Antibody Fv variants against an XRE family transcriptional regulator

The antibody Fv covered a surface of an XRE family transcriptional regulator formed by its N-terminal tail, parts of several helices and the loops linking them. None of these binders was made or assayed, so all structures and binding effects are predictions.

Target: MQSVPPLKLSAARNNAGLTQKEAAEKLGISYQTLSQYERNPSGVKLGMLQKMSELYGIPIEFIFFK

Starting design: VH: EVKLVESGGGLVKLGGSLKLSCAASGFTLSNDLISWVRQTPEKRLELVAAIDLLNDRIYYPDTVKGLFTISRDNAKNTLYLQMSRLKSEDTALYYCTRESINRPSSRFKSYWGQGTSVTVSS VL: DIVLTQSTSSLSASLGDRVTITCRASQDVLPFLSWYQQRPDGTVKLLIYYAPKLASGVPSRFSGSGSGTDYSLTITNLEQEDIATYFCQQGLQKFFLTFGGGTKLEIK

Modelled complex:
């Protein structure tokens, strides 16, 4: 196996011990928006991924989609 | 410049109580996970308490739940571990640890204190 | 609980050697596998986090590898300062950390 796939955003959030509601509140978005991001992470802009990286304690390269 | 200094360890009788301190300097409390990890005489490492400073969630493993209590005093930048009804298996070196993401680089950091020794004797 | 097994409890090697320390997890923990160094004086430092990531200030002669349930720490060009006990640690959920039993490295 050559590469590790990106970590699911929901897995990163669960690792941090946060519910969707808690995470969305701290990210400044609705939980519906966070749910959409978790289902379709390729559309999430870099600035939001940076906020998620800081909030979840996960280095951004693990959740970044190229 | 981040420092964690544990204190309050010592010799204590079976069934006794002891309060450990973890004095922190060189950081601002935010996304930090602070944990108490002990090393037994057999050299095994075990988590015994954790607090997420972002949301004040606290976790205790079943082995110490109801016996150990973590608390903090923000004015003194200090965390405490209150230990009660101590048993011989609580004899260990107790470390305070801190995990955080460093801003702005988003790099993961982990810091450990020097440890404070607790001996529970009959 | 997620159990981590370091099958080798103690290991002896020579200066300049390459050594590999293994850690097996009872379930898939990727990428939440870390390696710590505990020096004889009790000082503990993070070496590797989130499987292969080298911690800040750690020499590149340390490397981590593995996935799923099988992980290893490799140290090349062993130096005197590498005398220590090495622990793997999983954090699949951050409040449920568990550690391996440790591998003590001695230099003959």
């Amino acid at each position: 196996m050559q590469s590790v796939p990106p970590l699911k955003l929901s897995a990163a959030r669960n690792n941090a011990g946060l519910t969707q509601k808690e995470a969305a509140e701290k990210l400044g978005i609705s939980y519906q928006t966070l749910s959409q991001y978790e289902r379709n992470p390729s559309g999430v802009k870099l600035g939001m991924l940076q906020k998620m990286s800081e909030l979840y304690g996960i280095p951004i390269e693990f959740i970044f989609f190229k | 410049e981040v420092k964690l200094v544990e204190s309050g360890g010592g010799l204590v009788k079976l069934g006794g109580s002891l309060k450990l301190s973890c004095a922190a300097s060189g950081f601002t409390l935010s996304n930090d996970l602070i944990s108490w990890v002990r090393q037994t005489p057999e050299k095994r490492l075990e988590l015994v308490a954790a607090i997420d400073l972002l949301n004040d969630r606290i976790y205790y493993p079943d082995t110490v739940k109801g016996l150990f209590t973590i608390s903090r005093d923000n004015a003194k930048n200090t965390l405490y571990l209150q230990m009660s009804r101590l048993k011989s298996e609580d004899t260990a070196l107790y470390y305070c640890t801190r995990e955080s993401i460093n801003r702005p680089s988003s790099r993961f950091k982990s810091y450990w204190g020097q440890g404070t020794s607790v001996t529970v004797s009959s | 609980d997620i159990v981590l097994t370091q099958s080798t409890s103690s290991l002896s090697a020579s200066l300049g050697d390459r050594v590999t320390i293994t850690c097996r997890a009872s379930q898939d923990v990727l990428p939440f596998l870390s390696w710590y160094q505990q020096r004889p004086d009790g000082t503990v430092k993070l070496l590797i986090y989130y499987a292969p990531k080298l911690a800040s200030g750690v020499p590149s002669r340390f490397s981590g590898s593995g996935s799923g349930t099988d992980y290893s720490l490799t140290i090349t060009n062993l130096e005197q300062e590498d005398i220590a006990t090495y622990f793997c640690q999983q954090g699949l959920q951050k409040f449920f950390l568990t550690f391996g039993g440790g591998t003590k490295l001695e230099i003959k």

Binder residues carry H: or L: for the heavy or light chain, and target residues have no prefix. Numbering is sequential along each chain.

The first variant combined L:L30K and L:F32L in CDR-L1 with L:K94T in CDR-L3. L:Leu30 had touched Val4, L:Phe32 had rested against Leu7, Asn15 and Ile58, and L:Lys94 had hydrogen-bonded to the backbones of Asn15 and Ala16. In silico, the swaps lowered affinity sharply and were dropped. No reliable pose emerged. Lost hydrophobic packing was a plausible cause, though no single swap could be blamed.

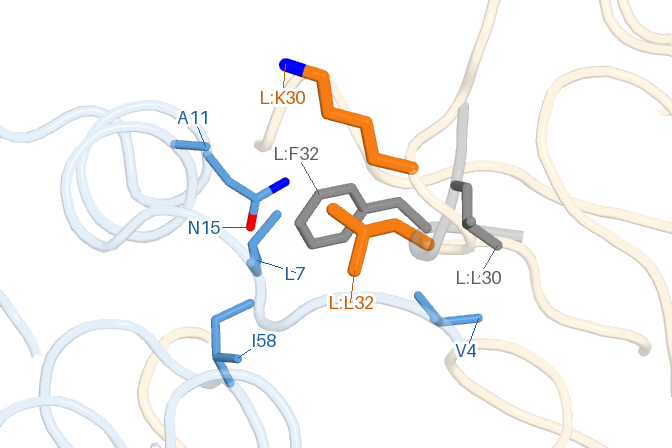
L:F32L and L:L30K on the earlier pose near Val4, Leu7, Asn15 and Ile58, with old side chains gray, new ones orange and target residues blue. Only one of the repeated predictions is pictured each time, with dashes for its possible hydrogen bonds; the discussion ignores those that don't recur across predictions.

Next came H:L54H and H:R57P in CDR-H2, with framework swap L:Y49N. H:Leu54 had grazed Lys26 and Leu55, H:Arg57 had hydrogen-bonded to the Gly17 backbone and salt-bridged Glu22, and L:Tyr49 had no lasting contact. The predicted effect was to reduce binding, so the starting design stayed. The complex could not be modelled confidently, but proline could have supplied neither of the arginine's polar interactions.

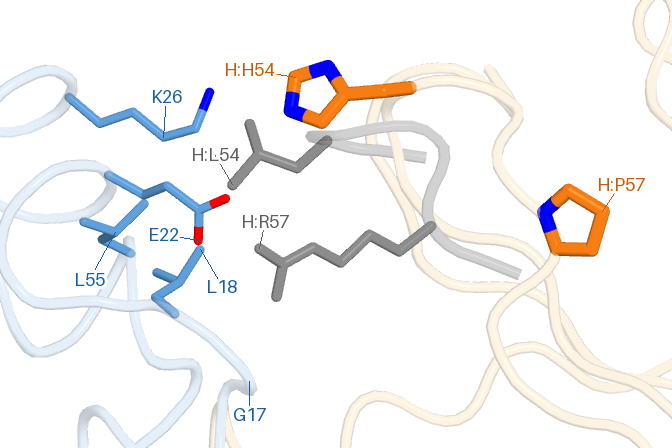
H:L54H and H:R57P on the earlier pose, beside Gly17, Glu22, Lys26 and Leu55.

The third variant joined H:R103T in CDR-H3 to L:P52S and L:K53F in CDR-L2. H:Arg103 had brushed Glu54, L:Pro52 had no regular partner, and L:Lys53 had touched Phe62 and salt-bridged Glu61. In our computational screen, the set was predicted to strengthen binding, and it became the best design so far. L:Phe53 lay against Gln2, Val4 and Phe62, and the L:Ser52 backbone hydrogen-bonded to Gln2. H:Thr103 made no steady contact, and L:Tyr50 lost Ile58. Covering nonpolar surface with a ring may have outweighed the lost salt bridge.

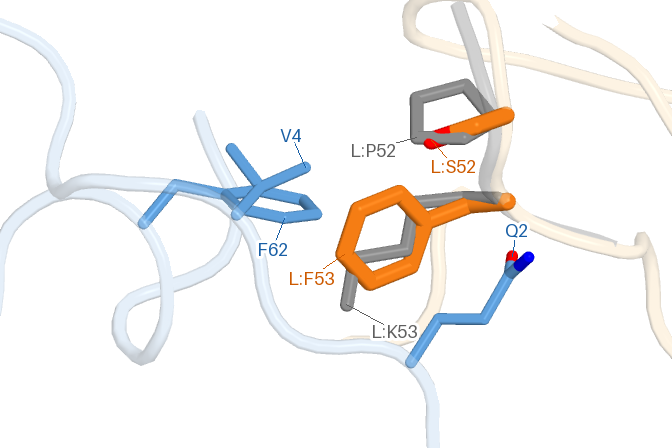
L:K53F and L:P52S near Gln2, Val4 and Phe62, with the old binder laid onto the new pose.

H:N31Y in CDR-H1 and H:N55T in CDR-H2 were then tried with L:K94G. H:Asn31 had no stable contact, H:Asn55 had hydrogen-bonded to Lys26, and L:Lys94 had paired backbones with Asn15 while touching Ala16. The prediction: a much worse binder, which was discarded. Without a dependable pose the cause stayed uncertain, although glycine may have loosened CDR-L3.

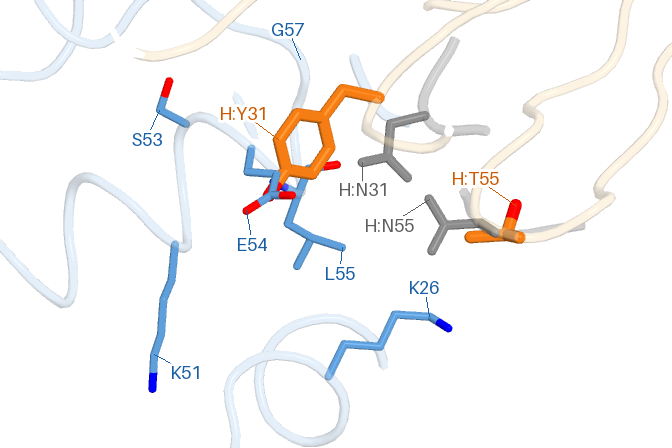
H:N55T and H:N31Y on the earlier pose, near Lys26, Glu54, Leu55 and Gly57.

Another variant carried H:S106M in CDR-H3, L:F32D, and L:L54T in CDR-L2. H:Ser106 had contacted Pro59, L:Phe32 had covered Leu7 and Asn15, and L:Leu54 had skimmed Gln2. With these in place, modelled binding was far weaker than for the best design so far, which stood. No convincing pose was found. Placing a carboxylate beside Leu7 was one likely cost.

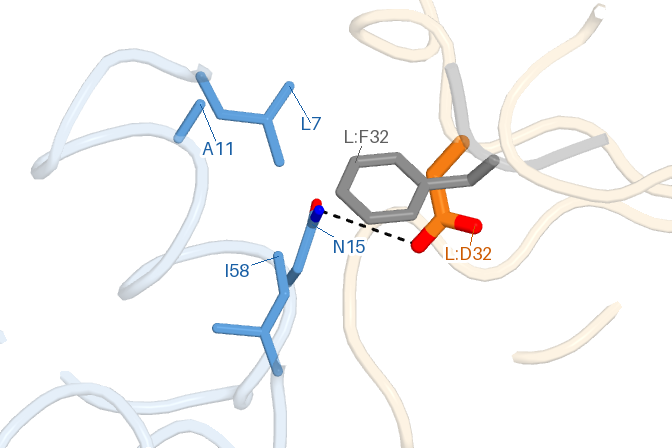
L:F32D beside Leu7, Ala11, Asn15 and Ile58.

L:F32I alone then replaced the same ring over Leu7 and Asn15. In silico, it cut affinity severely and was rejected. It too gave no trustworthy pose. Since isoleucine is also hydrophobic, the site probably needed the reach and flat face of phenylalanine, consistent with the leucine and aspartate variants.

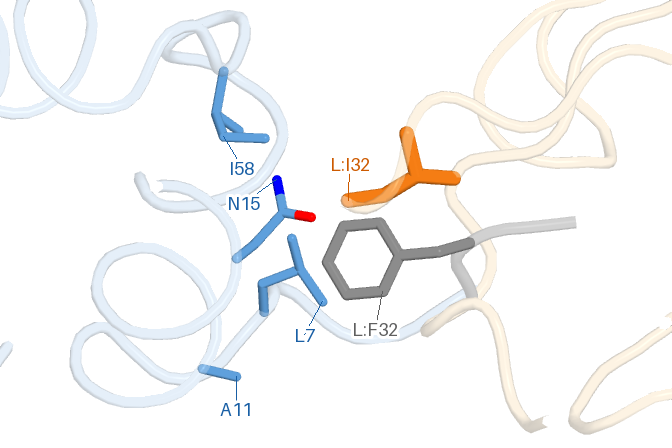
L:F32I beside Leu7, Ala11, Asn15 and Ile58.

The seventh variant grouped H:N55T and H:R57K with L:L92K in CDR-L3. H:Asn55 had hydrogen-bonded to Lys26, H:Arg57 to the Gly17 backbone, and the L:Leu92 backbone to Asn15. The computed effect was to improve binding, and all three were kept. H:Lys57 leaned on Leu18 and formed a salt bridge with Glu22, H:Thr55 touched Lys26 without the hydrogen bond, and L:Lys92 preserved the bond to Asn15. Better charge pairing with Glu22 may have contributed, though no swap was isolated.

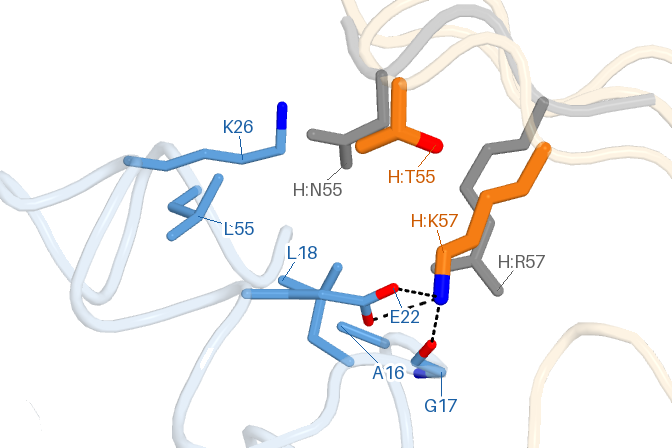
H:R57K and H:N55T near Gly17, Leu18, Glu22 and Lys26.

L:P31I replaced a CDR-L1 proline that had rested on Phe62. Our screen predicted roughly unchanged binding, and the swap was not adopted. L:Ile31 reached Leu7 as well as Phe62, and L:Leu30 gained Leu7. However, H:Leu54 lost Leu55, H:Thr55 lost Lys26 and H:Ile101 lost Pro59, so gains and losses may have cancelled.

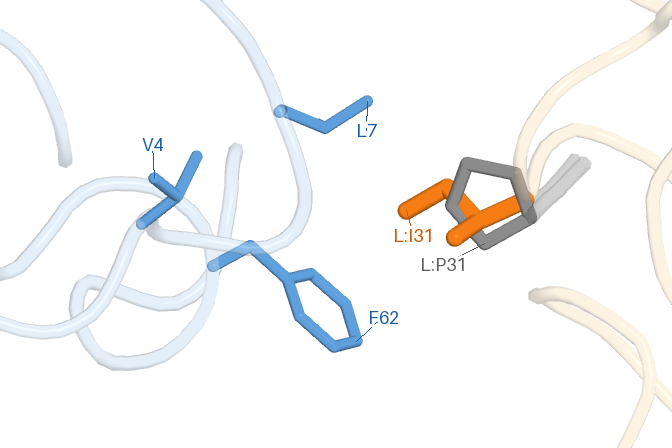
L:P31I beside Val4, Leu7 and Phe62.

L:A51I enlarged a CDR-L2 residue that had no consistent target contact. The prediction: no real change in binding, so alanine stayed. Isoleucine did not engage the target either, which probably explained the result.

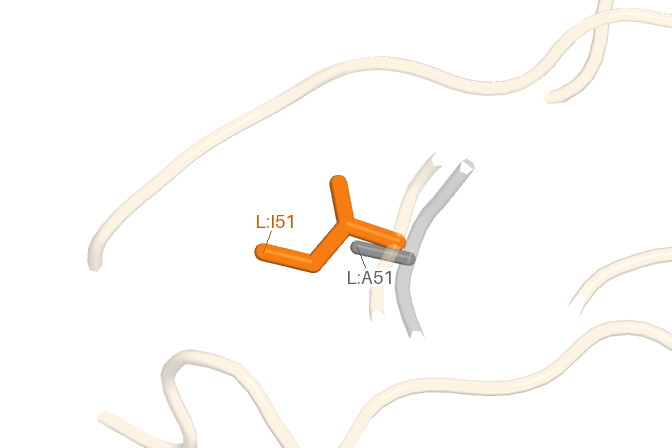
L:A51I, with no target residue near enough to draw.

The tenth variant combined H:N31Y, H:I101V in CDR-H3, and L:G91N and L:K94G in CDR-L3. H:Asn31 had grazed Glu54, and H:Ile101 had spanned Gly57, Ile58 and Pro59. Both light-chain residues had backbone hydrogen bonds to Asn15, with L:Lys94 also touching Ala16. With these swaps, predicted binding was weaker than for the best design so far, and the variant was set aside. H:Tyr31 met Glu54, L:Tyr50 gained a hydrogen bond to the Gly57 backbone, and the Asn15 bonds survived. But H:Val101 reached only Gly57 and L:Gly94 lost Ala16, suggesting that the shorter side chains gave up useful packing.

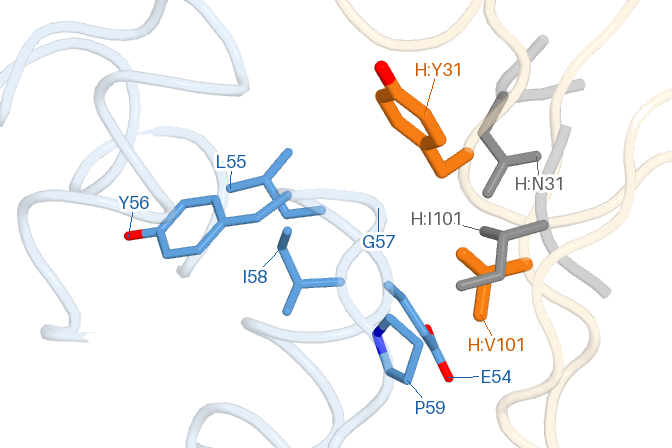
H:I101V and H:N31Y near Glu54, Gly57, Ile58 and Pro59.

H:P104S and H:S106G in CDR-H3 came next, with L:L30N and L:K94G. H:Pro104 had no steady partner, H:Ser106 had touched Pro59, L:Leu30 had brushed Pro5, and L:Lys94 had held Asn15 and Ala16. In silico, affinity fell steeply and nothing was kept. The pose was uncertain, but removing a proline and adding glycines may have left both CDR3 loops too flexible.

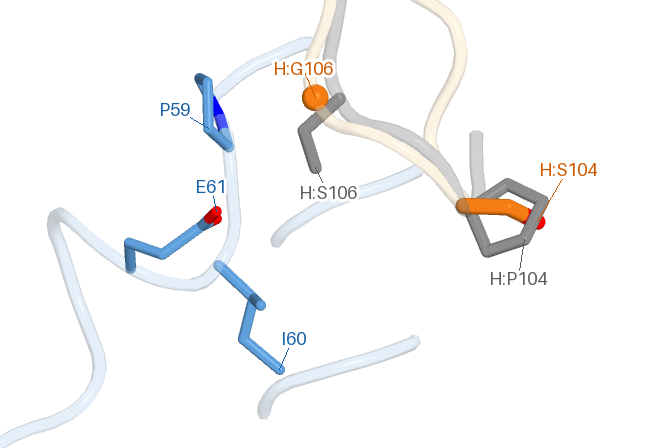
H:S106G and H:P104S on the earlier pose, near Pro59, Ile60 and Glu61.

The twelfth variant carried H:L54Y, the CDR-L2 swaps L:Y50R and L:S52M, and L:G91A. H:Leu54 had contacted Leu55, L:Tyr50 had lain on Pro59 and Phe62, L:Ser52 had skimmed Gln2, and L:Gly91 had bonded to Asn15. The modelled effect was to reduce binding greatly, so it was dropped. H:Tyr54 and L:Ala91 kept their predecessors' contacts, and L:Met52 ran along Gln2, Ser3 and Val4. L:Arg50 touched Phe62 and hydrogen-bonded to the Gly57 backbone, but both it and H:Ile101 lost Pro59, while H:Thr55 lost Lys26. Trading a ring for a charge at this nonpolar patch may have been costly.

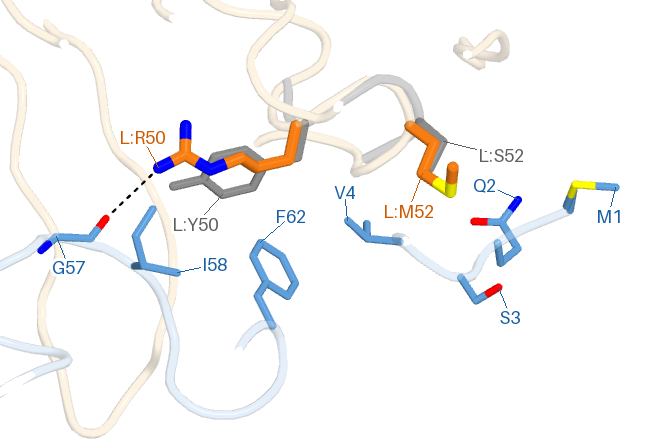
L:Y50R and L:S52M near Gln2, Ser3, Val4, Gly57 and Phe62.

H:E99L removed a CDR-H3 charge that had no persistent contact with the target. Our screen predicted about the same binding, and glutamate was retained. Leucine found no partner either, so the position seemed to matter little to the interface.

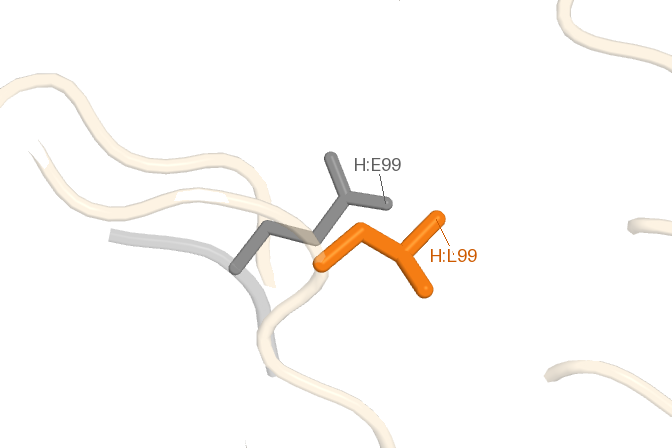
H:E99L, with no target residue within drawing range.

H:N31Y was then combined with H:K109D in CDR-H3, L:A51I and L:S52I. H:Asn31 and L:Ser52 had only grazed Glu54 and Gln2 respectively, while H:Lys109 and L:Ala51 had no stable contacts. The prediction: a better binder, which became the best design so far. H:Tyr31 settled against Glu54 and Gly57, L:Ile51 against Met1, and L:Ile52 against Ser3 and Val4. H:Asp109 stayed unengaged, L:Pro31 gained Val4 and Leu7, and H:Thr55 lost Lys26. Broader packing along the tail probably helped, though the credit belonged to the set.

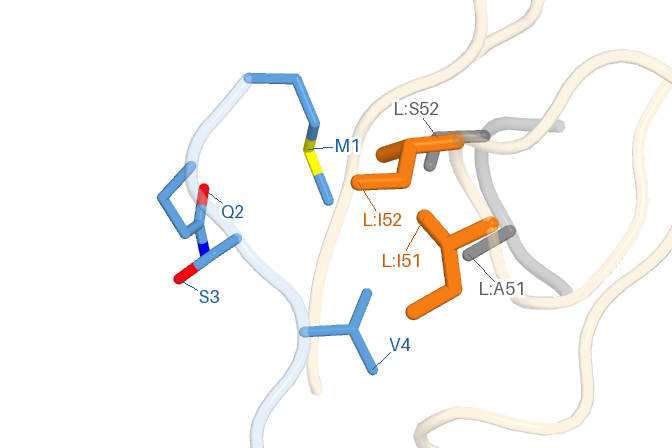
L:S52I and L:A51I beside Met1, Gln2, Ser3 and Val4.

L:P31I was tried on this background, where the proline had touched Val4 and Leu7. With it in place, predicted binding was stronger than for the best design so far, and it was kept. L:Ile31 held both contacts and added Phe62, L:Leu30 gained Leu7, and H:Thr55 lost Leu18. The same swap had earlier been neutral, so the intervening swaps may have positioned the tail where isoleucine could bridge it to Phe62.

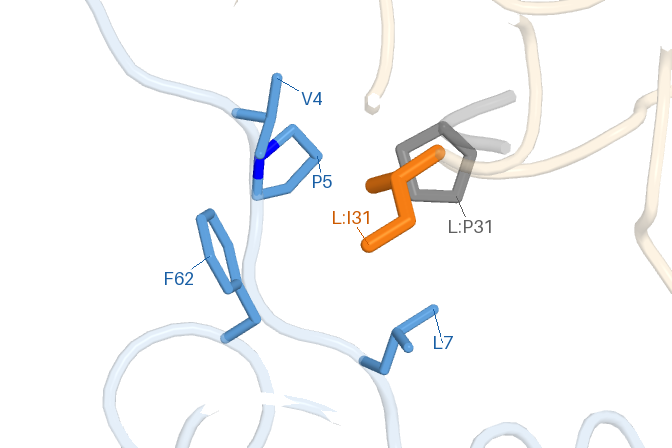
L:P31I among Val4, Pro5, Leu7 and Phe62.

That variant was the best overall, with a confidently modelled interface and far better predicted binding than the start. It carried H:N31Y, H:N55T, H:R57K, H:R103T, H:K109D, L:P31I, L:A51I, L:P52I (by way of serine), L:K53F and L:L92K.

Final design: VH: EVKLVESGGGLVKLGGSLKLSCAASGFTLSYDLISWVRQTPEKRLELVAAIDLLTDKIYYPDTVKGLFTISRDNAKNTLYLQMSRLKSEDTALYYCTRESINTPSSRFDSYWGQGTSVTVSS VL: DIVLTQSTSSLSASLGDRVTITCRASQDVLIFLSWYQQRPDGTVKLLIYYIIFLASGVPSRFSGSGSGTDYSLTITNLEQEDIATYFCQQGKQKFFLTFGGGTKLEIK

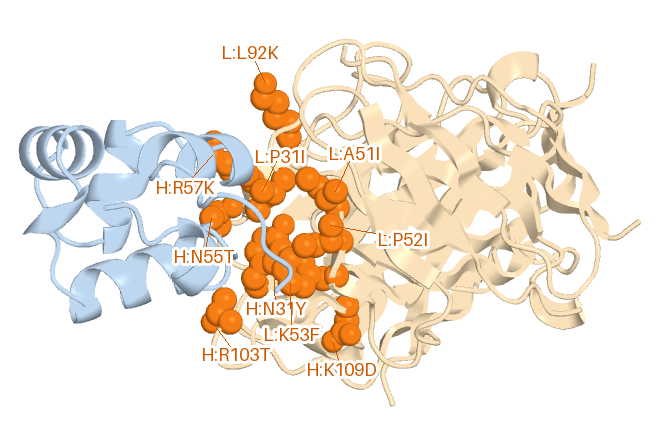
The final complex, with the target pale blue, the binder pale orange and side chains differing from the start as orange spheres.

Overall, the predictions favored hydrophobic cover over Val4, Leu7, Pro59 and Phe62, using aromatic rings at L:Phe32, L:Tyr50 and L:Phe53 and branched aliphatic side chains at L:Leu30, L:Ile31, L:Ile52 and H:Ile101. Around this patch they favored a positive H:Lys57 facing Glu22, CDR-L3 backbone hydrogen bonds to Asn15, and the long side chain of L:Lys94 against Ala16. The clearest thing to avoid was replacing L:Phe32. Variants that shortened L:Lys94 or H:Ile101, made L:Leu30 polar, replaced L:Tyr50, L:Gly91 or H:Ser106, or put proline at H:57 were also disfavored, although those swaps were only ever seen alongside others.